Biochemist: A cysteine sits in a loop between two strands of this target, a NifU-family FeS assembly protein of the bacterial SUF system. The binder is a nanobody, and both chains are numbered sequentially.

The target is: MDIYAQNIIDHYHAPHNCGRLSEPKLSSSQVNISCGDQIVVDMKIEDDKIKDLKFEADGCAISIAAMSLLSDYLLNKNKAEVLALKYQDILNILGVPVAERRYKCVLLGLLAVQNIILKAENNPERTWDDLL

The starting nanobody is: QVKLEESGGGLVQAGRSLRLSCAASEHTDDGSVLGWFRQAPGKERESVAVIIWGFGSTSYADSVKGRFTISRDNAKKTLYLQMNSLKPEDTAVYYCAAKDGVRGPFDSWGQGTQVTVSS

Predicted starting complex, target first:
Amino acid sequence: MDIYAQNIIDHYHAPHNCGRLSEPKLSSSQVNISCGDQIVVDMKIEDDKIKDLKFEADGCAISIAAMSLLSDYLLNKNKAEVLALKYQDILNILGVPVAERRYKCVLLGLLAVQNIILKAENNPERTWDDLL
Amino acid sequence: QVKLEESGGGLVQAGRSLRLSCAASEHTDDGSVLGWFRQAPGKERESVAVIIWGFGSTSYADSVKGRFTISRDNAKKTLYLQMNSLKPEDTAVYYCAAKDGVRGPFDSWGQGTQVTVSS
Repeated sequence: MDIYAQNIIDHYHAPHNCGRLSEPKLSSSQVNISCGDQIVVDMKIEDDKIKDLKFEADGCAISIAAMSLLSDYLLNKNKAEVLALKYQDILNILGVPVAERRYKCVLLGLLAVQNIILKAENNPERTWDDLL
Repeated sequence: QVKLEESGGGLVQAGRSLRLSCAASEHTDDGSVLGWFRQAPGKERESVAVIIWGFGSTSYADSVKGRFTISRDNAKKTLYLQMNSLKPEDTAVYYCAAKDGVRGPFDSWGQGTQVTVSS
């Protein structure tokens, strides 16, 4: 098993940054019924940088591992960098092939995170297709 | 701890609409997940629509997208399912279900309400 496949297993069984943040915080959620995925994300942004992030999720291994890996990546990124991330970026972080039909599993966490920023700025929320 | 109680089922002609309600008073924390499930005779129970209460995020089964709408009224602590353009295939017992937070299985269930769609 290569290091990326082991990374998926590790992040699925022991996801990083699990939990909820106390107020003040920004939050969003996302659900994908076809995979049984649900997520709530809390985030603190200070000086245009993501200073803290926690999430709770239930769902498939790809959804959980993708969010766990993404949560580590996002710390200290600015809002513009986060809003520029797309589907391919999450595939690169995962490092394993994912069937195209499972694209919502890949995007669950990223969509929730980007919509935190968009809501806070009074901008329209994105949908799954906006991140392809 | 708190009972979920469905209402609004009945016999309805295909192409018509029906609105289901579910009293959900103890399952309305922001992260609570509520949903409608259905079970047709001889089939396994399936999820129809899910909402994360405080956030309003929703998801729908492919078979009902564009026809059904899940919603909630926080003041009344009530979950709804608006079912438009009903088909005979929608005939089933519909259940309201809930869980506290996003983790774990749905562990609170109503007794169900029958929806019968005649052609």

Structural biologist: Every structure and effect here comes from comparing computed predictions, not from measurement.

Biochemist: Does K99E+G104L, in CDR3, tend to improve or spoil predicted binding?

Structural biologist: It spoils it badly. Binder Lys99 hydrogen-bonds to target Gln38, and the binder's Gly104 backbone to target Asp58. The candidate has no reliable binding arrangement, perhaps because it brings negative charge and bulk near that aspartate.

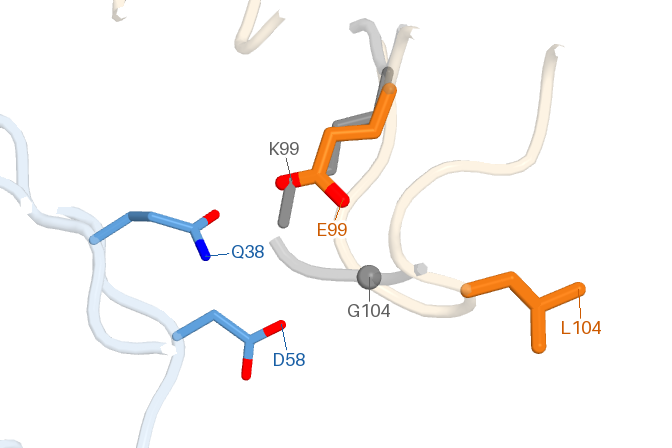
K99E+G104L on the parent's pose, with old side chains gray, new ones orange, and target Gln38 and Asp58 blue. Only one of the repeated predictions is pictured each time, with dashes for its possible hydrogen bonds; the discussion ignores those that don't recur across predictions.

Biochemist: Does I52A+S57P+V102K weaken modelled binding?

Structural biologist: Yes, greatly, and its placement becomes uncertain. In CDR2, Ile52 touches target Ser29 and Ser57 hydrogen-bonds to it, while CDR3's Val102 meets target Gln38, Glu56 and Ala57. Proline cannot donate hydrogen bonds, but any of the mutations could be responsible.

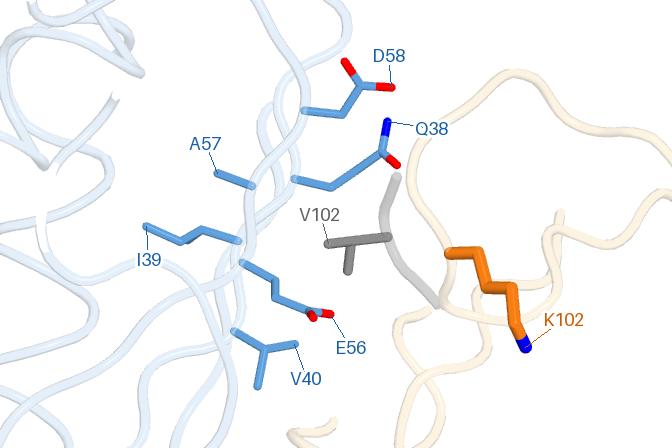
V102K on the parent's pose, beside target Gln38, Glu56 and Ala57.

Biochemist: Is I52V+F55R predicted to improve on the parent sequence?

Structural biologist: No, it is a long step backward, with no convincing complex. CDR2's Phe55 lies across target Ser27, Ser28, Ser29 and Val40. Flexible, charged arginine may replace that ring poorly, and the neighboring binder Ile52 is trimmed too.

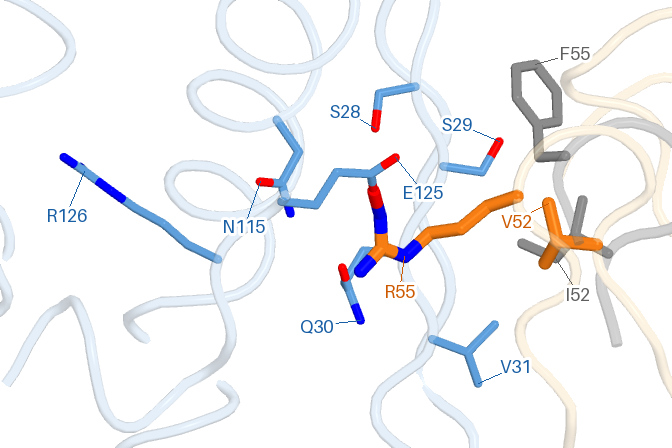
F55R and I52V, with target Ser28, Ser29 and Val31.

Biochemist: Does L34M+S57T+S59D strengthen predicted binding?

Structural biologist: Yes, and it becomes the parent sequence. In CDR2, Thr57 keeps a hydrogen bond to target Ser29, loses the one to its backbone, and reaches target Gln30, plausibly through its extra methyl. Binder Asp59 retains serine's bond to the target's Ile33 backbone but leaves Asn32. CDR1 position 34 makes no lasting contact either way. No mutation earns the credit alone.

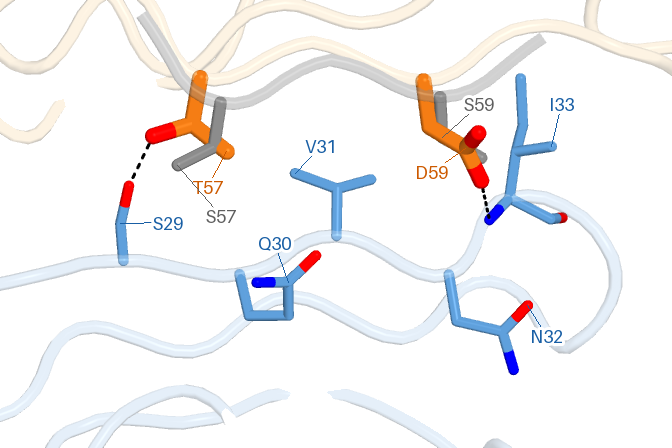
S59D and S57T along target Ser29 to Ile33.

Biochemist: Is D59Y+R103T a predicted upgrade or downgrade?

Structural biologist: A severe downgrade, without a dependable pose. Binder Asp59 fits against target Val31 and Ile33, and CDR3's Arg103 against target Glu56. Tyrosine may be too large there, while threonine removes a positive charge near an acid.

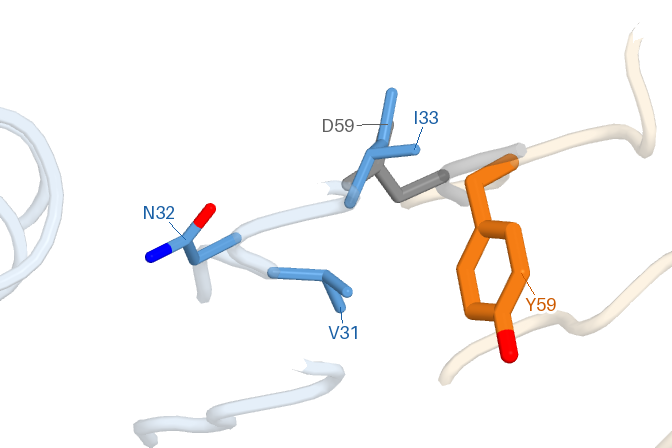
D59Y beside target Val31, Asn32 and Ile33.

Biochemist: Is T57L+D59L expected to improve or spoil binding?

Structural biologist: To spoil it severely, leaving no trustworthy placement. Leucine side chains cannot reproduce the hydrogen bonds to target Ser29 and the Ile33 backbone, which may explain it.

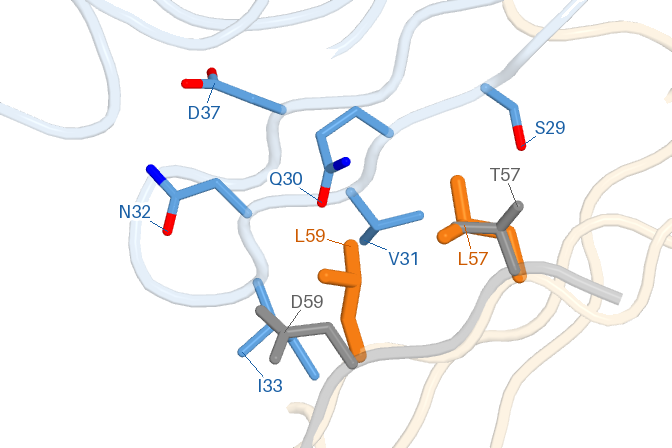
D59L and T57L on the parent's pose, along target Ser29 to Ile33.

Biochemist: Does T57S+V102I weaken computed binding?

Structural biologist: Yes, it does. Binder Ser57 regains the bond to the target's Ser29 backbone but loses Gln30. Binder Ile102 trades target Glu56 for Val40, and binder Asp59 picks up target Asn32. These exchanges don't clearly explain the decline.

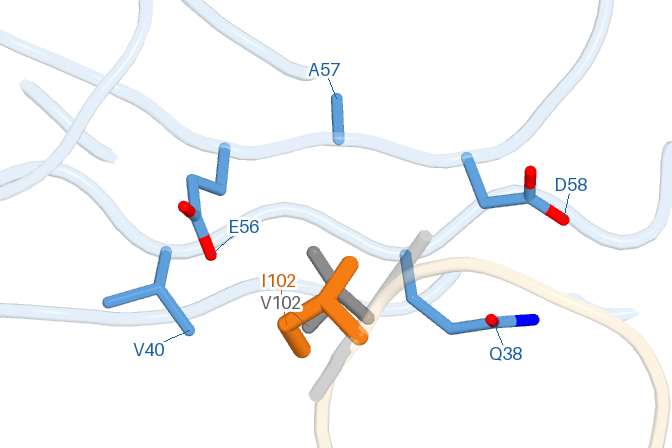
V102I among target Gln38, Val40, Glu56 and Ala57.

Biochemist: Is D59L+V102H predicted to be an improvement?

Structural biologist: No, a big step back, with no settled binding mode. Leucine removes the carboxylate beside the target's Ile33 backbone, and histidine may fit poorly where valine meets target Gln38, Glu56 and Ala57.

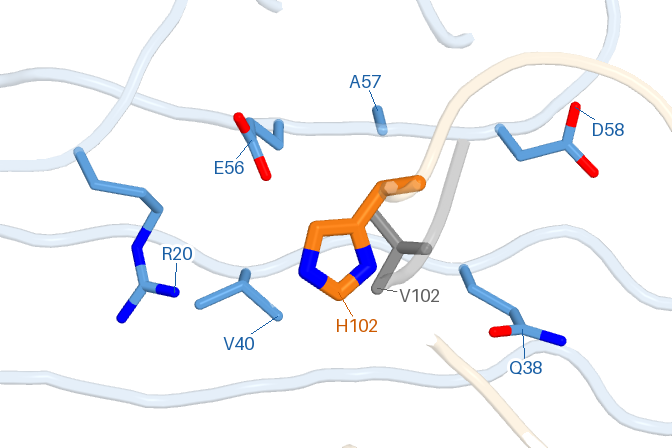
V102H with target Gln38, Glu56 and Ala57.

Biochemist: Does F55S+R103Y strengthen modelled binding?

Structural biologist: No, it gets weaker. Binder Ser55 hydrogen-bonds to target Ser29 but gives up the ring's broad packing. Binder position 103 shifts from target Glu56 to Asp58, and other CDR3 contacts with target Gln38 and Glu56 disappear. These losses seem to outweigh binder Asp59's new bonds to target Lys104 and Trp128.

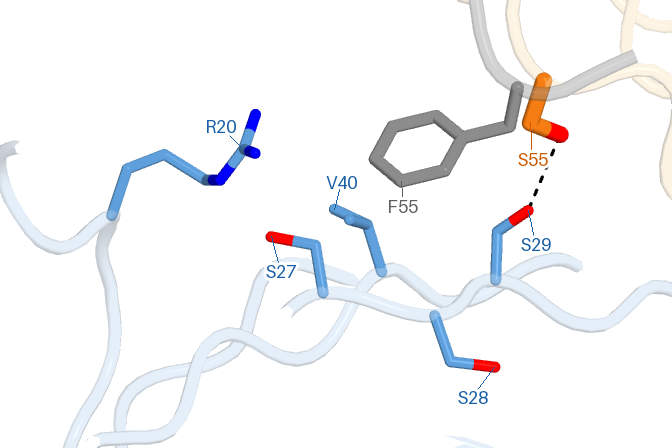
F55S beside target Ser27, Ser28, Ser29 and Val40.

Biochemist: For predicted binding, is G31A+F55Y an upgrade or a downgrade?

Structural biologist: An upgrade, and both mutations carry forward. Binder Tyr55 keeps a ring against target Ser29 and Val40, leaves Ser27 and Ser28, and hydrogen-bonds to Arg20, presumably through its hydroxyl. CDR1's Ala31 grazes target Gln38, where glycine has no steady contact. Binder Val33 and Ile52 now meet that glutamine as Lys99 and Val102 release it, so the benefit may be distributed.

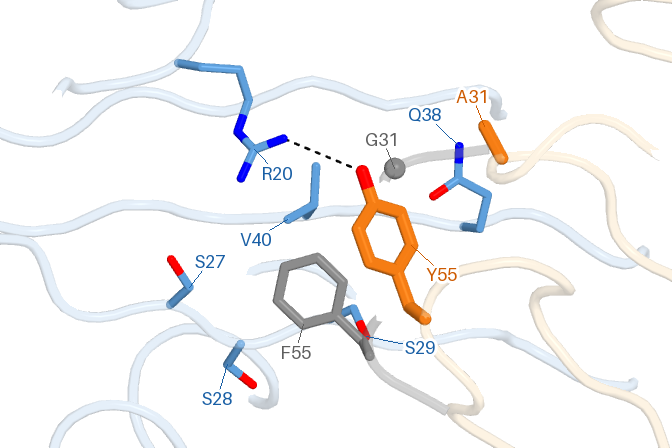
F55Y and G31A with target Arg20, Ser29, Gln38 and Val40.

Biochemist: Does D29S+P105G weaken predicted binding?

Structural biologist: No, it strengthens it, giving a new parent sequence. Neither position, in CDR1 and CDR3 respectively, holds the target before or after. However, binder Lys99 gains a salt bridge to target Asp37, so the effect may be indirect, perhaps through a more flexible CDR3.

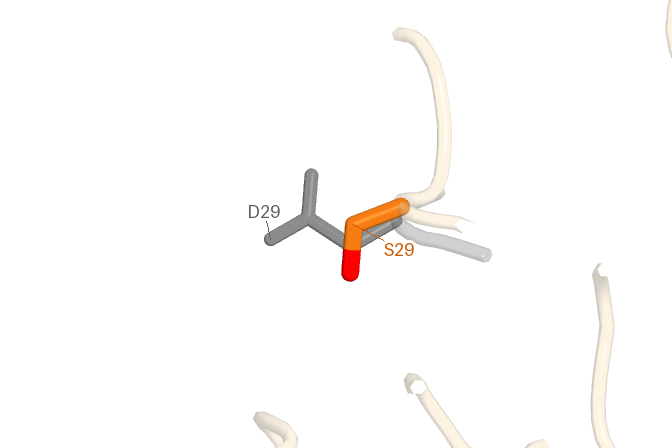
D29S, with no target residue near enough to draw.

Biochemist: Is I52V+D59S predicted to improve on that parent sequence?

Structural biologist: No, a step backward. Binder Val52 keeps isoleucine's contacts with target Val31 and Gln38. By now binder Asp59 forms a salt bridge with target Lys104 and hydrogen-bonds to Trp128 and the Ile33 backbone, whereas serine merely rests against Ile33. That looks like the main cost, though binder Lys99 also loses its bond to target Gly36, while binder Phe106 gains contact with the loop cysteine, target Cys35.

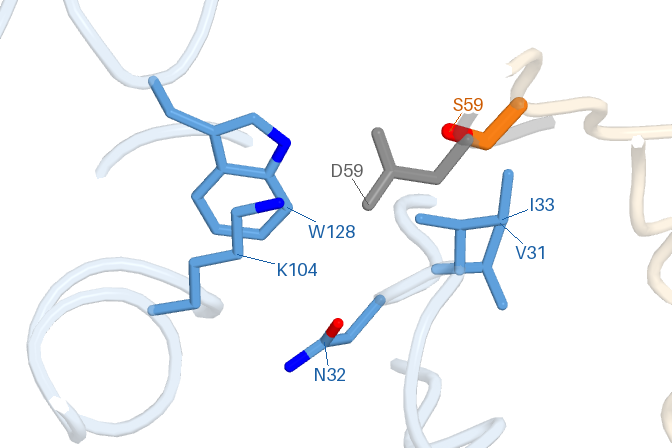
D59S beside target Ile33, Lys104 and Trp128.

Biochemist: Does A31P+T57I+D59Y strengthen computed binding?

Structural biologist: No, it gets far weaker, and no credible complex emerges. Proline could disturb the backbone hydrogen bond that binder Ala31 now makes with target Gln38. Isoleucine lacks a hydroxyl for target Ser29, and tyrosine lacks a charge for target Lys104.

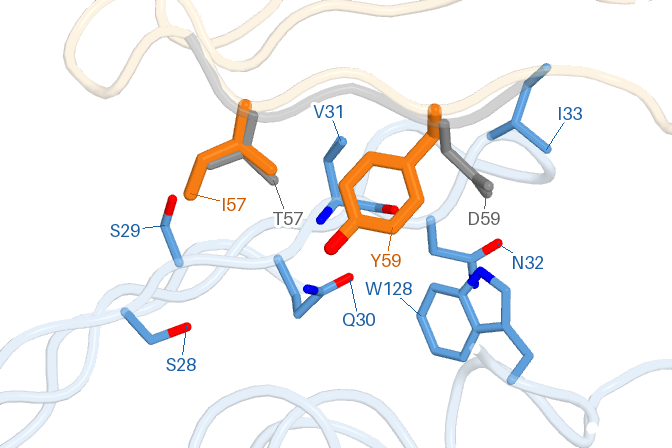
D59Y and T57I on the parent's pose, with target Ser29, Ile33 and Trp128.

Biochemist: Is V50Y+K99H an expected upgrade or downgrade?

Structural biologist: A large downgrade, with the docking left uncertain. CDR2's Val50 nestles against target Val31 and Ile33, where tyrosine may not fit. Binder Lys99 bonds to the target's Gly36 backbone and pairs with Asp37 and Asp58, a role that shorter, mostly neutral histidine probably cannot fill.

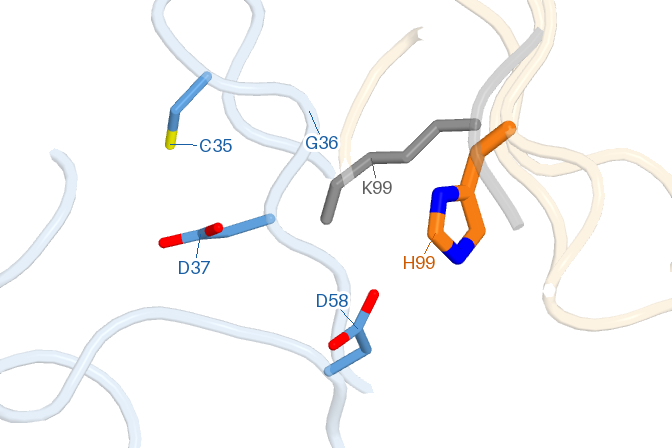
K99H on the parent's pose, near target Gly36, Asp37 and Asp58.

Biochemist: Does I52Y+V102S tend to improve or spoil modelled binding?

Structural biologist: It improves it, and this candidate becomes the parent sequence. Binder Tyr52 still touches target Val31 and Gln38, extends to Ser29 and Ile39, and hydrogen-bonds to Gln38. Binder position 102 only brushes target Asp58 either way. Tyrosine's reach across both strands is the likelier cause, although it isn't tested alone.

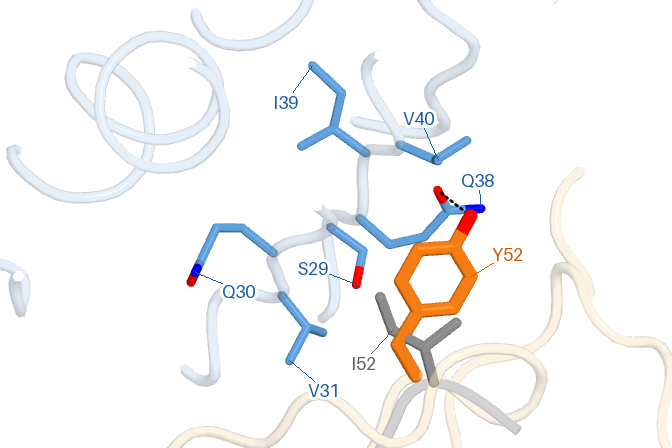
I52Y against target Ser29, Val31, Gln38 and Ile39.

Biochemist: Does V50I+D100W weaken predicted binding?

Structural biologist: Yes, sharply. Binder Ile50 adds target Asn32 to valine's contacts. In CDR3, Asp100 skims target Asp58, while tryptophan finds no stable partner. Elsewhere, binder Tyr52 and Lys99 lose hydrogen bonds to target Gln38 and Cys35 respectively, and binder Val33 leaves target Gly36. The added bulk may shift the fit.

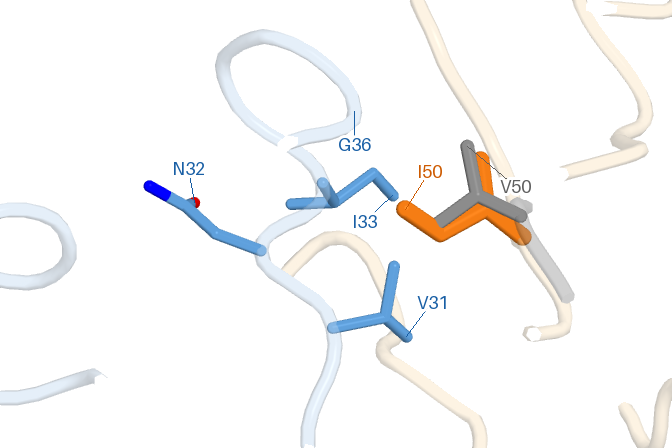
V50I beside target Val31, Asn32 and Ile33.

Biochemist: Which candidate comes out best overall?

Structural biologist: The one carrying D29S+G31A+L34M+I52Y+F55Y+S57T+S59D+V102S+P105G. It is predicted to be far better than the start, with a confidently modelled interface.

Its sequence is: QVKLEESGGGLVQAGRSLRLSCAASEHTSDASVMGWFRQAPGKERESVAVIYWGYGTTDYADSVKGRFTISRDNAKKTLYLQMNSLKPEDTAVYYCAAKDGSRGGFDSWGQGTQVTVSS

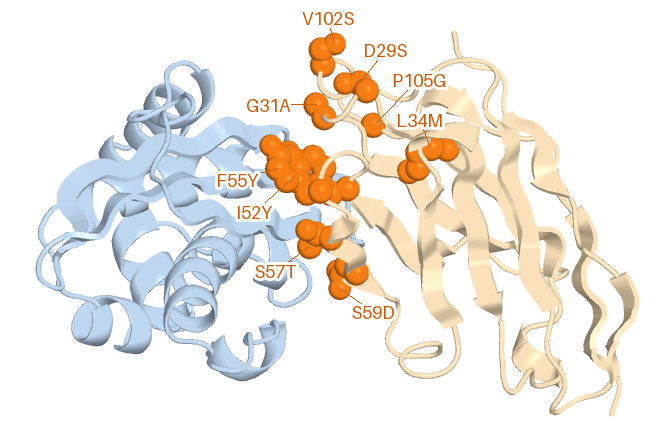
The final complex, with the target pale blue, the binder pale orange, and side chains changed from the start as orange spheres.

Biochemist: So what does this target want from a binder?

Structural biologist: The predictions favor a CDR2 that combines packing with hydrogen bonds along the target's strands. That means tyrosines at binder positions 52 and 55, bonding to target Gln38 and Arg20, and threonine at 57 for target Ser29. Compact valine suits binder position 50, against target Val31 and Ile33, and aspartate suits 59, facing target Ile33, Lys104 and Trp128.

In CDR3 they favor Lys99, long and positive, reaching target Asp37, Asp58 and the backbone of Cys35 and Gly36. CDR1's small Ala31 and Val33 support the contact with target Gln38.

They disfavor candidates with leucine or tyrosine at binder position 59, no hydroxyl at 57, no ring at 55, a smaller residue at 52, extra bulk at 50, or a replacement for Lys99. Because the mutations always come in groups, each preference remains an inference.